Researcher: The target is the 16S rRNA (guanine(966)-N(2))-methyltransferase RsmD from Clostridia: MRIIGGKHKGRKLRSFDGTDVRPTSDRAREALFNIFQTKIFGCDFYDGFCGSGAVGIEALSRGANVVMTDISPLSVKLTNENLAMIAEKAEVAESDCLKYLSNTKKRFDIIFLDPPYATDLGKKALAVVSCRGLLKEGGFAIFESDKEYVEAFDEIAFIRSRKYGKAIFNIYGKK

The starting nanobody is: DVQLVESGGGLVQPGGSLRLSCAASESLLNIIVVAWYRQGPGEQRELVAVILLDGSTAYADSVKGRFTISRDNAKNMVYLLMSNLRPEDTAVYYCNRSSKYPWGQGTQVTVSS

Modeller: All structures and effects discussed here are computed predictions, not measurements, and real binding may differ.

Researcher: Numbering sequentially along each chain, the first substitution is D54->G in the binder's CDR2. D54 forms a salt bridge with target K123. What happens?

Modeller: The mutant is a far poorer predicted binder, so the starting design remains the current lead. It has no reliable placement on the target. Glycine removes the negative charge facing K123 and makes the backbone more flexible, and either could contribute.

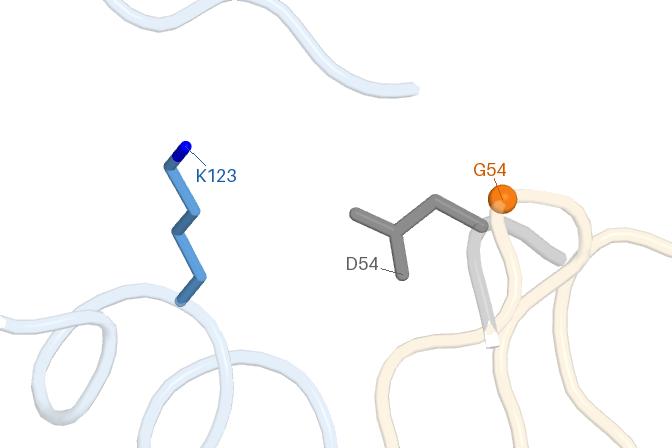
D54->G beside target K123, with the old side chain in gray, the new residue in orange and target residues in blue. Throughout, dashed lines are the polar contacts of just the one model drawn; the text follows the consensus of the predictions, so the two can differ.

Researcher: In CDR3, binder Y101 rests against target D154. What does Y101->R do?

Modeller: It is predicted to strengthen binding, and this mutant becomes the current lead. Arginine still touches D154 and forms salt bridges with target D154 and E155. Nearby, binder S99 loses its hydrogen bonds to E155, while binder K100 loses one to the D154 backbone and gains contact with target G133. A positive charge plausibly suits this acidic patch, though the gain could also come from removing the tyrosine ring.

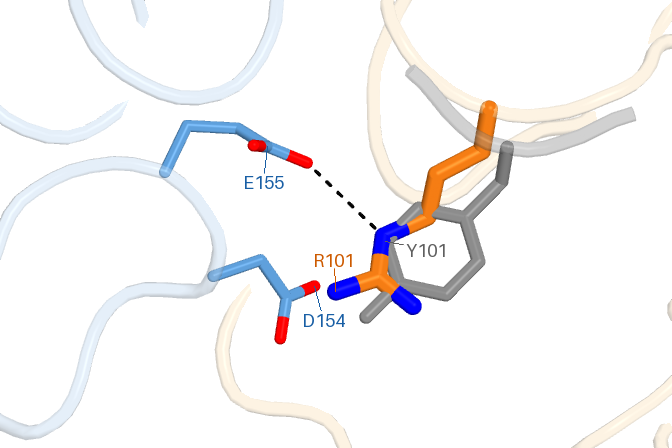
Y101->R with target D154 and E155.

Researcher: With R101 in place, how does D54->G fare? The binder's aspartate still pairs with target K123.

Modeller: It scores far below the current lead, and D54 stays. Again the prediction cannot settle on a bound arrangement. The same result in both backgrounds suggests that the CDR3 change cannot make up for what the aspartate provides.

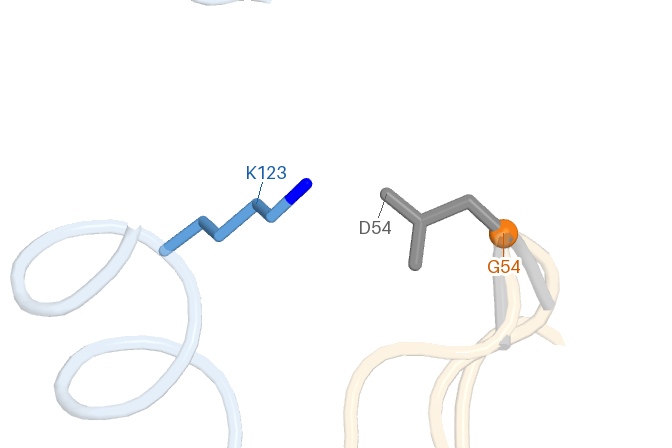
D54->G near target K123, with the mutant laid onto the earlier design's pose.

Researcher: Binder S56, in CDR2, hydrogen bonds to target K123 and touches K124. What about S56->Y?

Modeller: That mutant is predicted to bind much more weakly and is dropped. Its position is too uncertain to assign contacts. Serine offers a hydroxyl close to the backbone, whereas tyrosine holds it at the end of a large ring, which may both break the hydrogen bond and crowd the site.

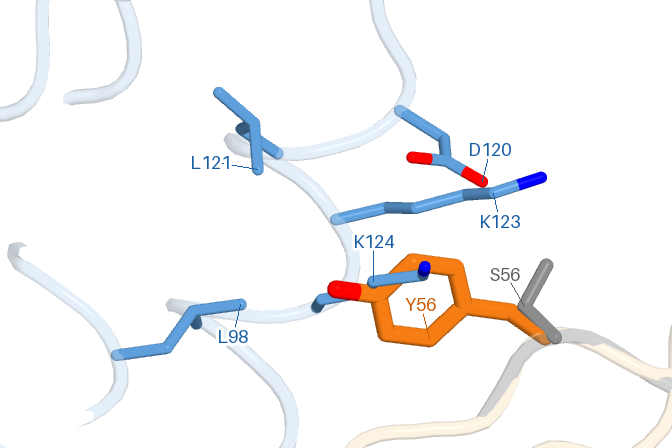
S56->Y laid onto the earlier design's pose, with target L98, D120, L121, K123 and K124.

Researcher: In CDR1, binder I32 lies against target E151 and F153. How does I32->Y compare?

Modeller: It is a poorer predicted binder, so isoleucine stays. Tyrosine keeps the contact with E151 but loses F153, and binder S56 no longer touches target K124. The long, flat side chain probably cannot sit against F153 as the compact isoleucine does.

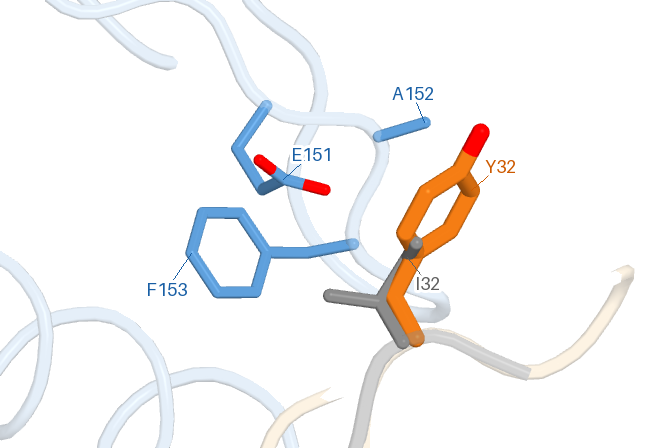
I32->Y with target E151, A152 and F153.

Researcher: And I32->L, at that same position against target E151 and F153?

Modeller: This is predicted to weaken binding greatly, and the current lead is unchanged. Leucine touches both target residues, and the only contact lost is between binder L52 and target K123. That hardly explains so large a drop. Taken with the tyrosine result, it may mean that isoleucine's particular shape, branched next to the backbone, matters here.

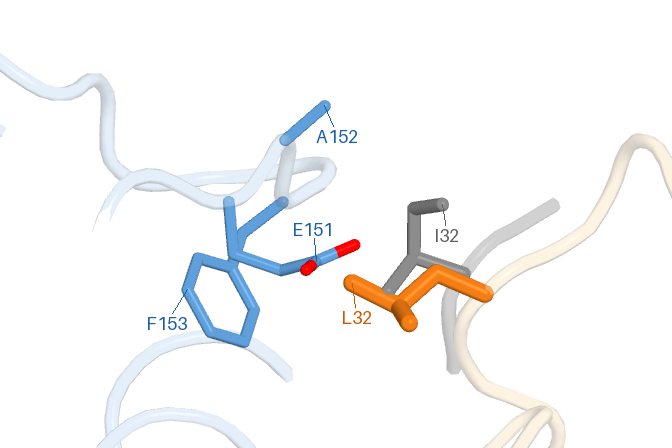
I32->L with target E151, A152 and F153.

Researcher: Its CDR1 neighbour, V33, contacts target A127 and F153. What comes of V33->I?

Modeller: The mutant scores far below the current lead and is set aside. No dependable binding geometry emerges. Isoleucine is just one carbon larger and similarly hydrophobic, so the likely reading is that valine already fills the available space.

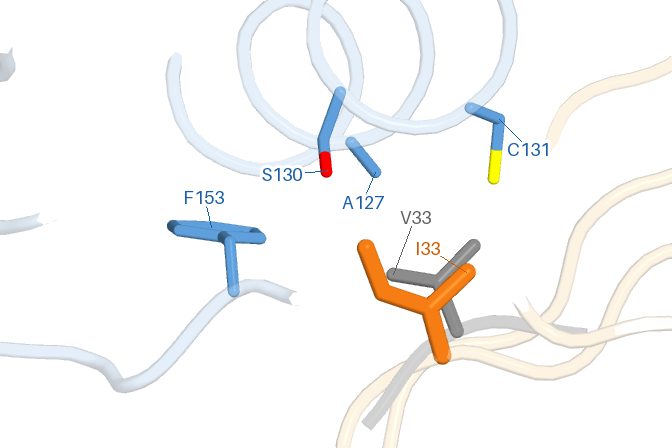
V33->I among target A127, S130, C131 and F153.

Researcher: Binder R97, in CDR3, lies along target D154 and makes a salt bridge with it. What is the effect of R97->G?

Modeller: Binding is predicted to weaken sharply, so R97 is kept. Glycine only grazes target C131 and D154. Binder L47 loses target C131 and R132, and binder S56 loses K124. Binder V33 gains contact with C131 and binder S99 regains its hydrogen bonds to E155, but these apparently cannot replace the arginine's charge and reach.

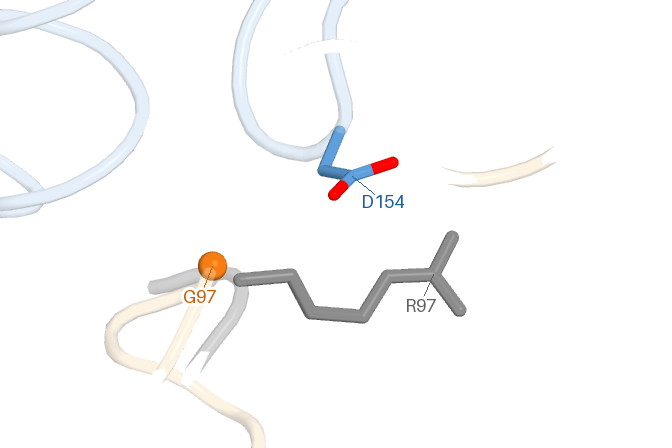
R97->G beside target D154.

Researcher: In the current lead, binder S99 in CDR3 shares a backbone-to-backbone hydrogen bond with target C131 and also bonds to the backbone of R132. What does S99->V give?

Modeller: A better predicted binder, which becomes the current lead and carries both V99 and R101. The backbone bond to C131 survives, and valine packs against R132 in place of the hydrogen bond. Binder K100 loses its contact with target G133. Nonpolar packing against R132 seems to be worth more here than the serine hydroxyl.

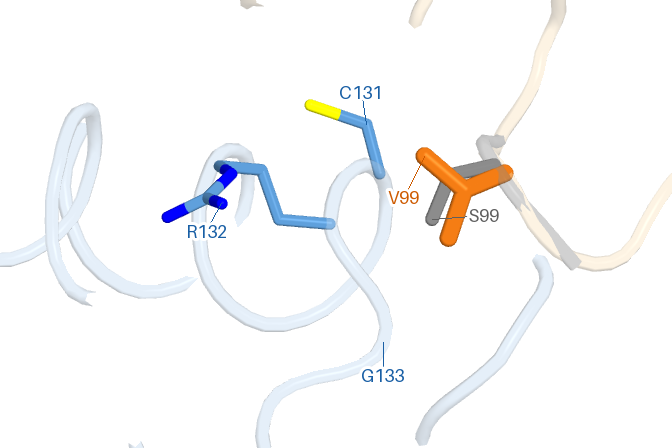
S99->V with target C131, R132 and G133.

Researcher: Binder A58, in CDR2, only brushes target L98. How does A58->V do?

Modeller: The mutant is predicted to bind more tightly, and V58 joins the current lead. Valine reaches target L98, K124 and V128. Its extra methyl groups probably fill a gap that alanine leaves against these helical residues, where leucine, valine and the hydrocarbon stem of lysine can all offer nonpolar surface.

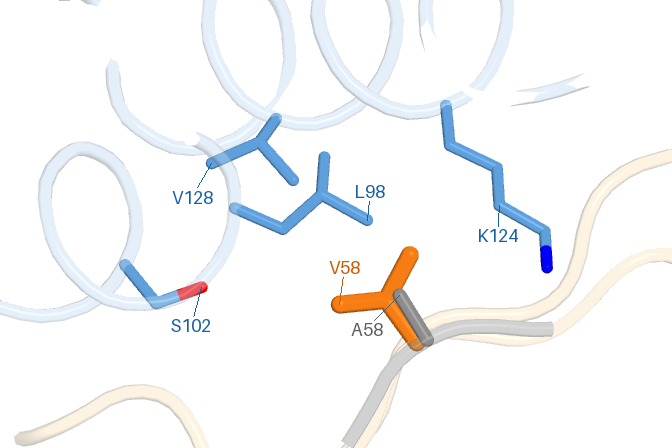
A58->V among target L98, S102, K124 and V128.

Researcher: Back in CDR3, binder S98 touches target C131 and E155 and hydrogen bonds to E155. What happens with S98->Y?

Modeller: It is a much poorer predicted binder, so serine stays. Tyrosine touches C131, D154 and E155, but the hydrogen bond is gone. Binder V33 also loses C131, binder K100 loses E155, and binder R101 loses a hydrogen bond to the D154 backbone. The ring likely disturbs its neighbours in a space suited to a small polar residue.

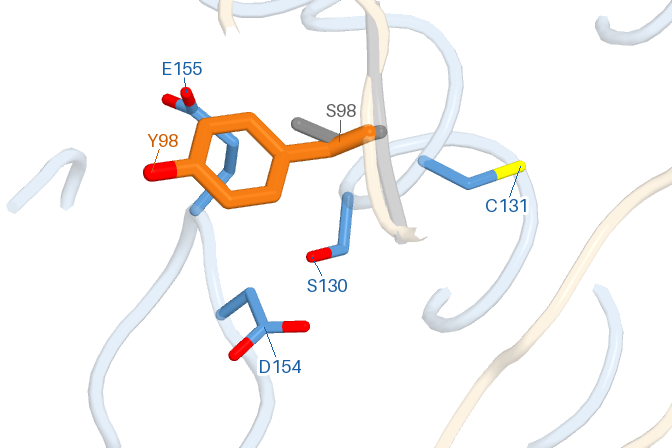
S98->Y with target S130, C131, D154 and E155.

Researcher: Binder T57, in CDR2, hydrogen bonds to target K124 through its own backbone. What about T57->V?

Modeller: It scores about level with the current lead, which keeps threonine. Valine makes the same backbone bond, and binder K100 picks up contact with target G133. The two side chains are similar in shape, and the bond does not use the hydroxyl, which probably explains the tolerance.

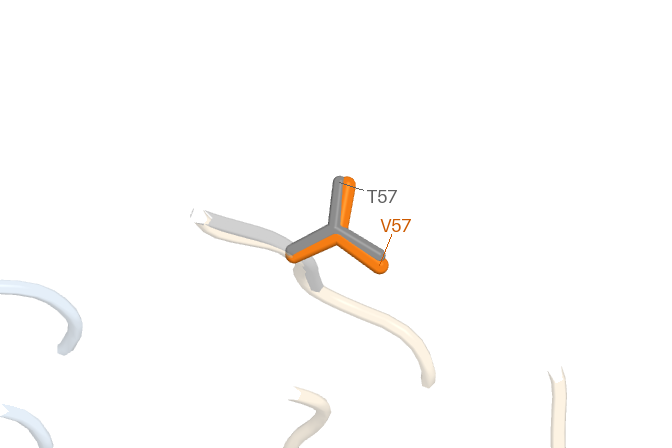
T57->V, with no target residue close enough to be drawn.

Researcher: What does R97->Y do, where the binder's arginine packs and pairs with target D154?

Modeller: It is predicted to weaken binding and is not carried forward. Tyrosine still touches D154 but cannot form the salt bridge. Binder S98 loses contact with target C131, binder V99 loses its backbone bond to C131, and binder R101 loses its bond to the D154 backbone. With glycine also falling short, the positive charge appears to matter, perhaps by holding CDR3 in position.

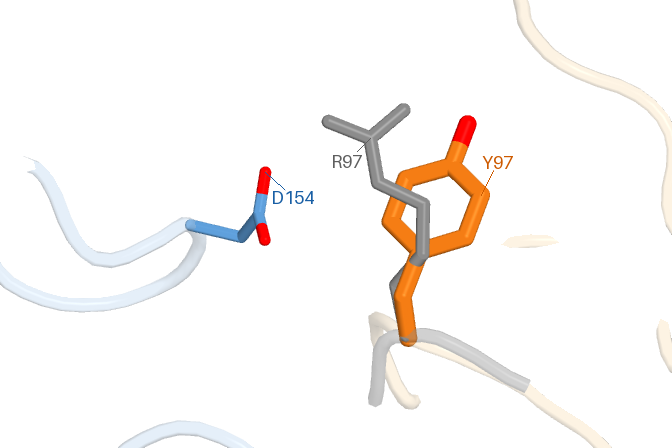
R97->Y beside target D154.

Researcher: Binder R101 has salt bridges to target D154 and E155, plus that bond to the D154 backbone. How does R101->G compare?

Modeller: Predicted binding is about unchanged, and the current lead retains R101. Glycine makes no lasting contact with the target, so the contacts do not explain the result. These salt bridges seem to add little, at least with V58 and V99 present, and the earlier gain from Y101->R may owe more to losing tyrosine than to adding charge.

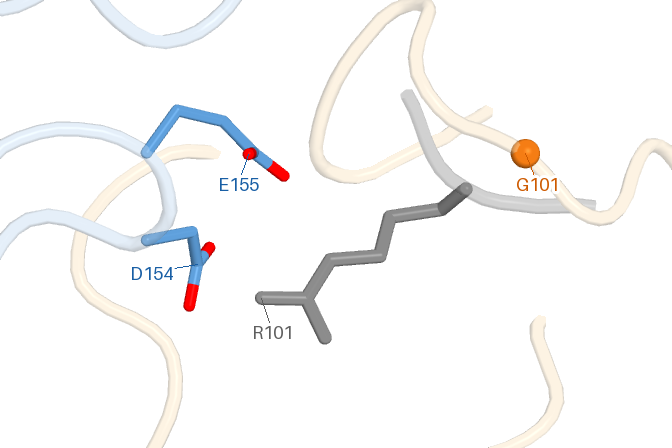
R101->G with target D154 and E155.

Researcher: Binder L52, in CDR2, sits against target A127. What follows from L52->F?

Modeller: The mutant is predicted to bind far more weakly, so leucine stays. The nanobody shifts on the target, and phenylalanine meets target L98, K124 and V128 instead. Binder D54 gains a salt bridge and binder S56 a hydrogen bond to K124, but D54 also nears the like-charged target D120. Binder V33 loses F153, binder Y37 loses its bond to the C131 backbone, and binder L47 loses R132. The larger ring probably fits only by displacing the rest of the interface.

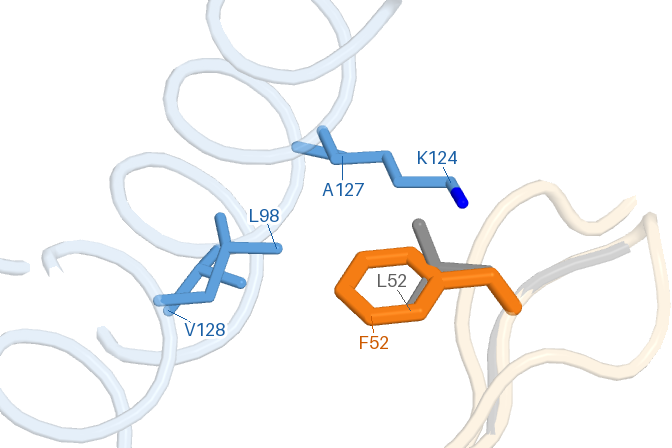
L52->F with target L98, K124, A127 and V128, with the old binder laid onto the new pose.

Researcher: Which design is best overall?

Modeller: The one carrying A58->V/S99->V/Y101->R. It is a far better predicted binder than the start, and its interface is modelled with confidence. Its sequence is: DVQLVESGGGLVQPGGSLRLSCAASESLLNIIVVAWYRQGPGEQRELVAVILLDGSTVYADSVKGRFTISRDNAKNMVYLLMSNLRPEDTAVYYCNRSVKRPWGQGTQVTVSS

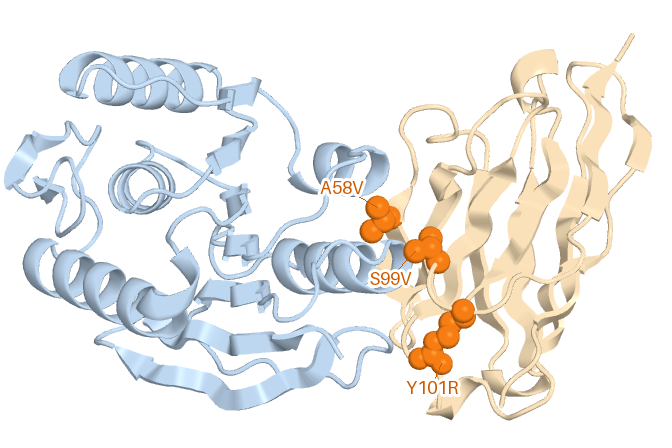
The whole final complex, with the target in pale blue, the binder in pale orange and the side chains from A58->V/S99->V/Y101->R as orange spheres.

Researcher: What does this target want from a binder?

Modeller: The predictions favor compact hydrophobic side chains that fit closely: binder I32 against target E151 and F153, V33 against A127, C131 and F153, and L52 against A127. Valine also suits binder position 58, facing target L98, K124 and V128, and position 99, facing R132.

They also favor a negative charge at binder position 54 for target K123 and a positive one at 97 for target D154, with small hydrogen-bonding residues at 56 and 98 for K123 and E155. Binder position 57 tolerates valine, and 101 does about as well with glycine as with arginine. The binder's framework residues Y37, L47 and D61 contact the target too, but their importance is untested.

The predictions argue against removing the charge at binder position 54 or 97, and against the aromatic rings tried at 32, 52, 56 and 98. Even conservative substitutions at 32 and 33 carry a large predicted cost, so the shapes of isoleucine and valine are best preserved there.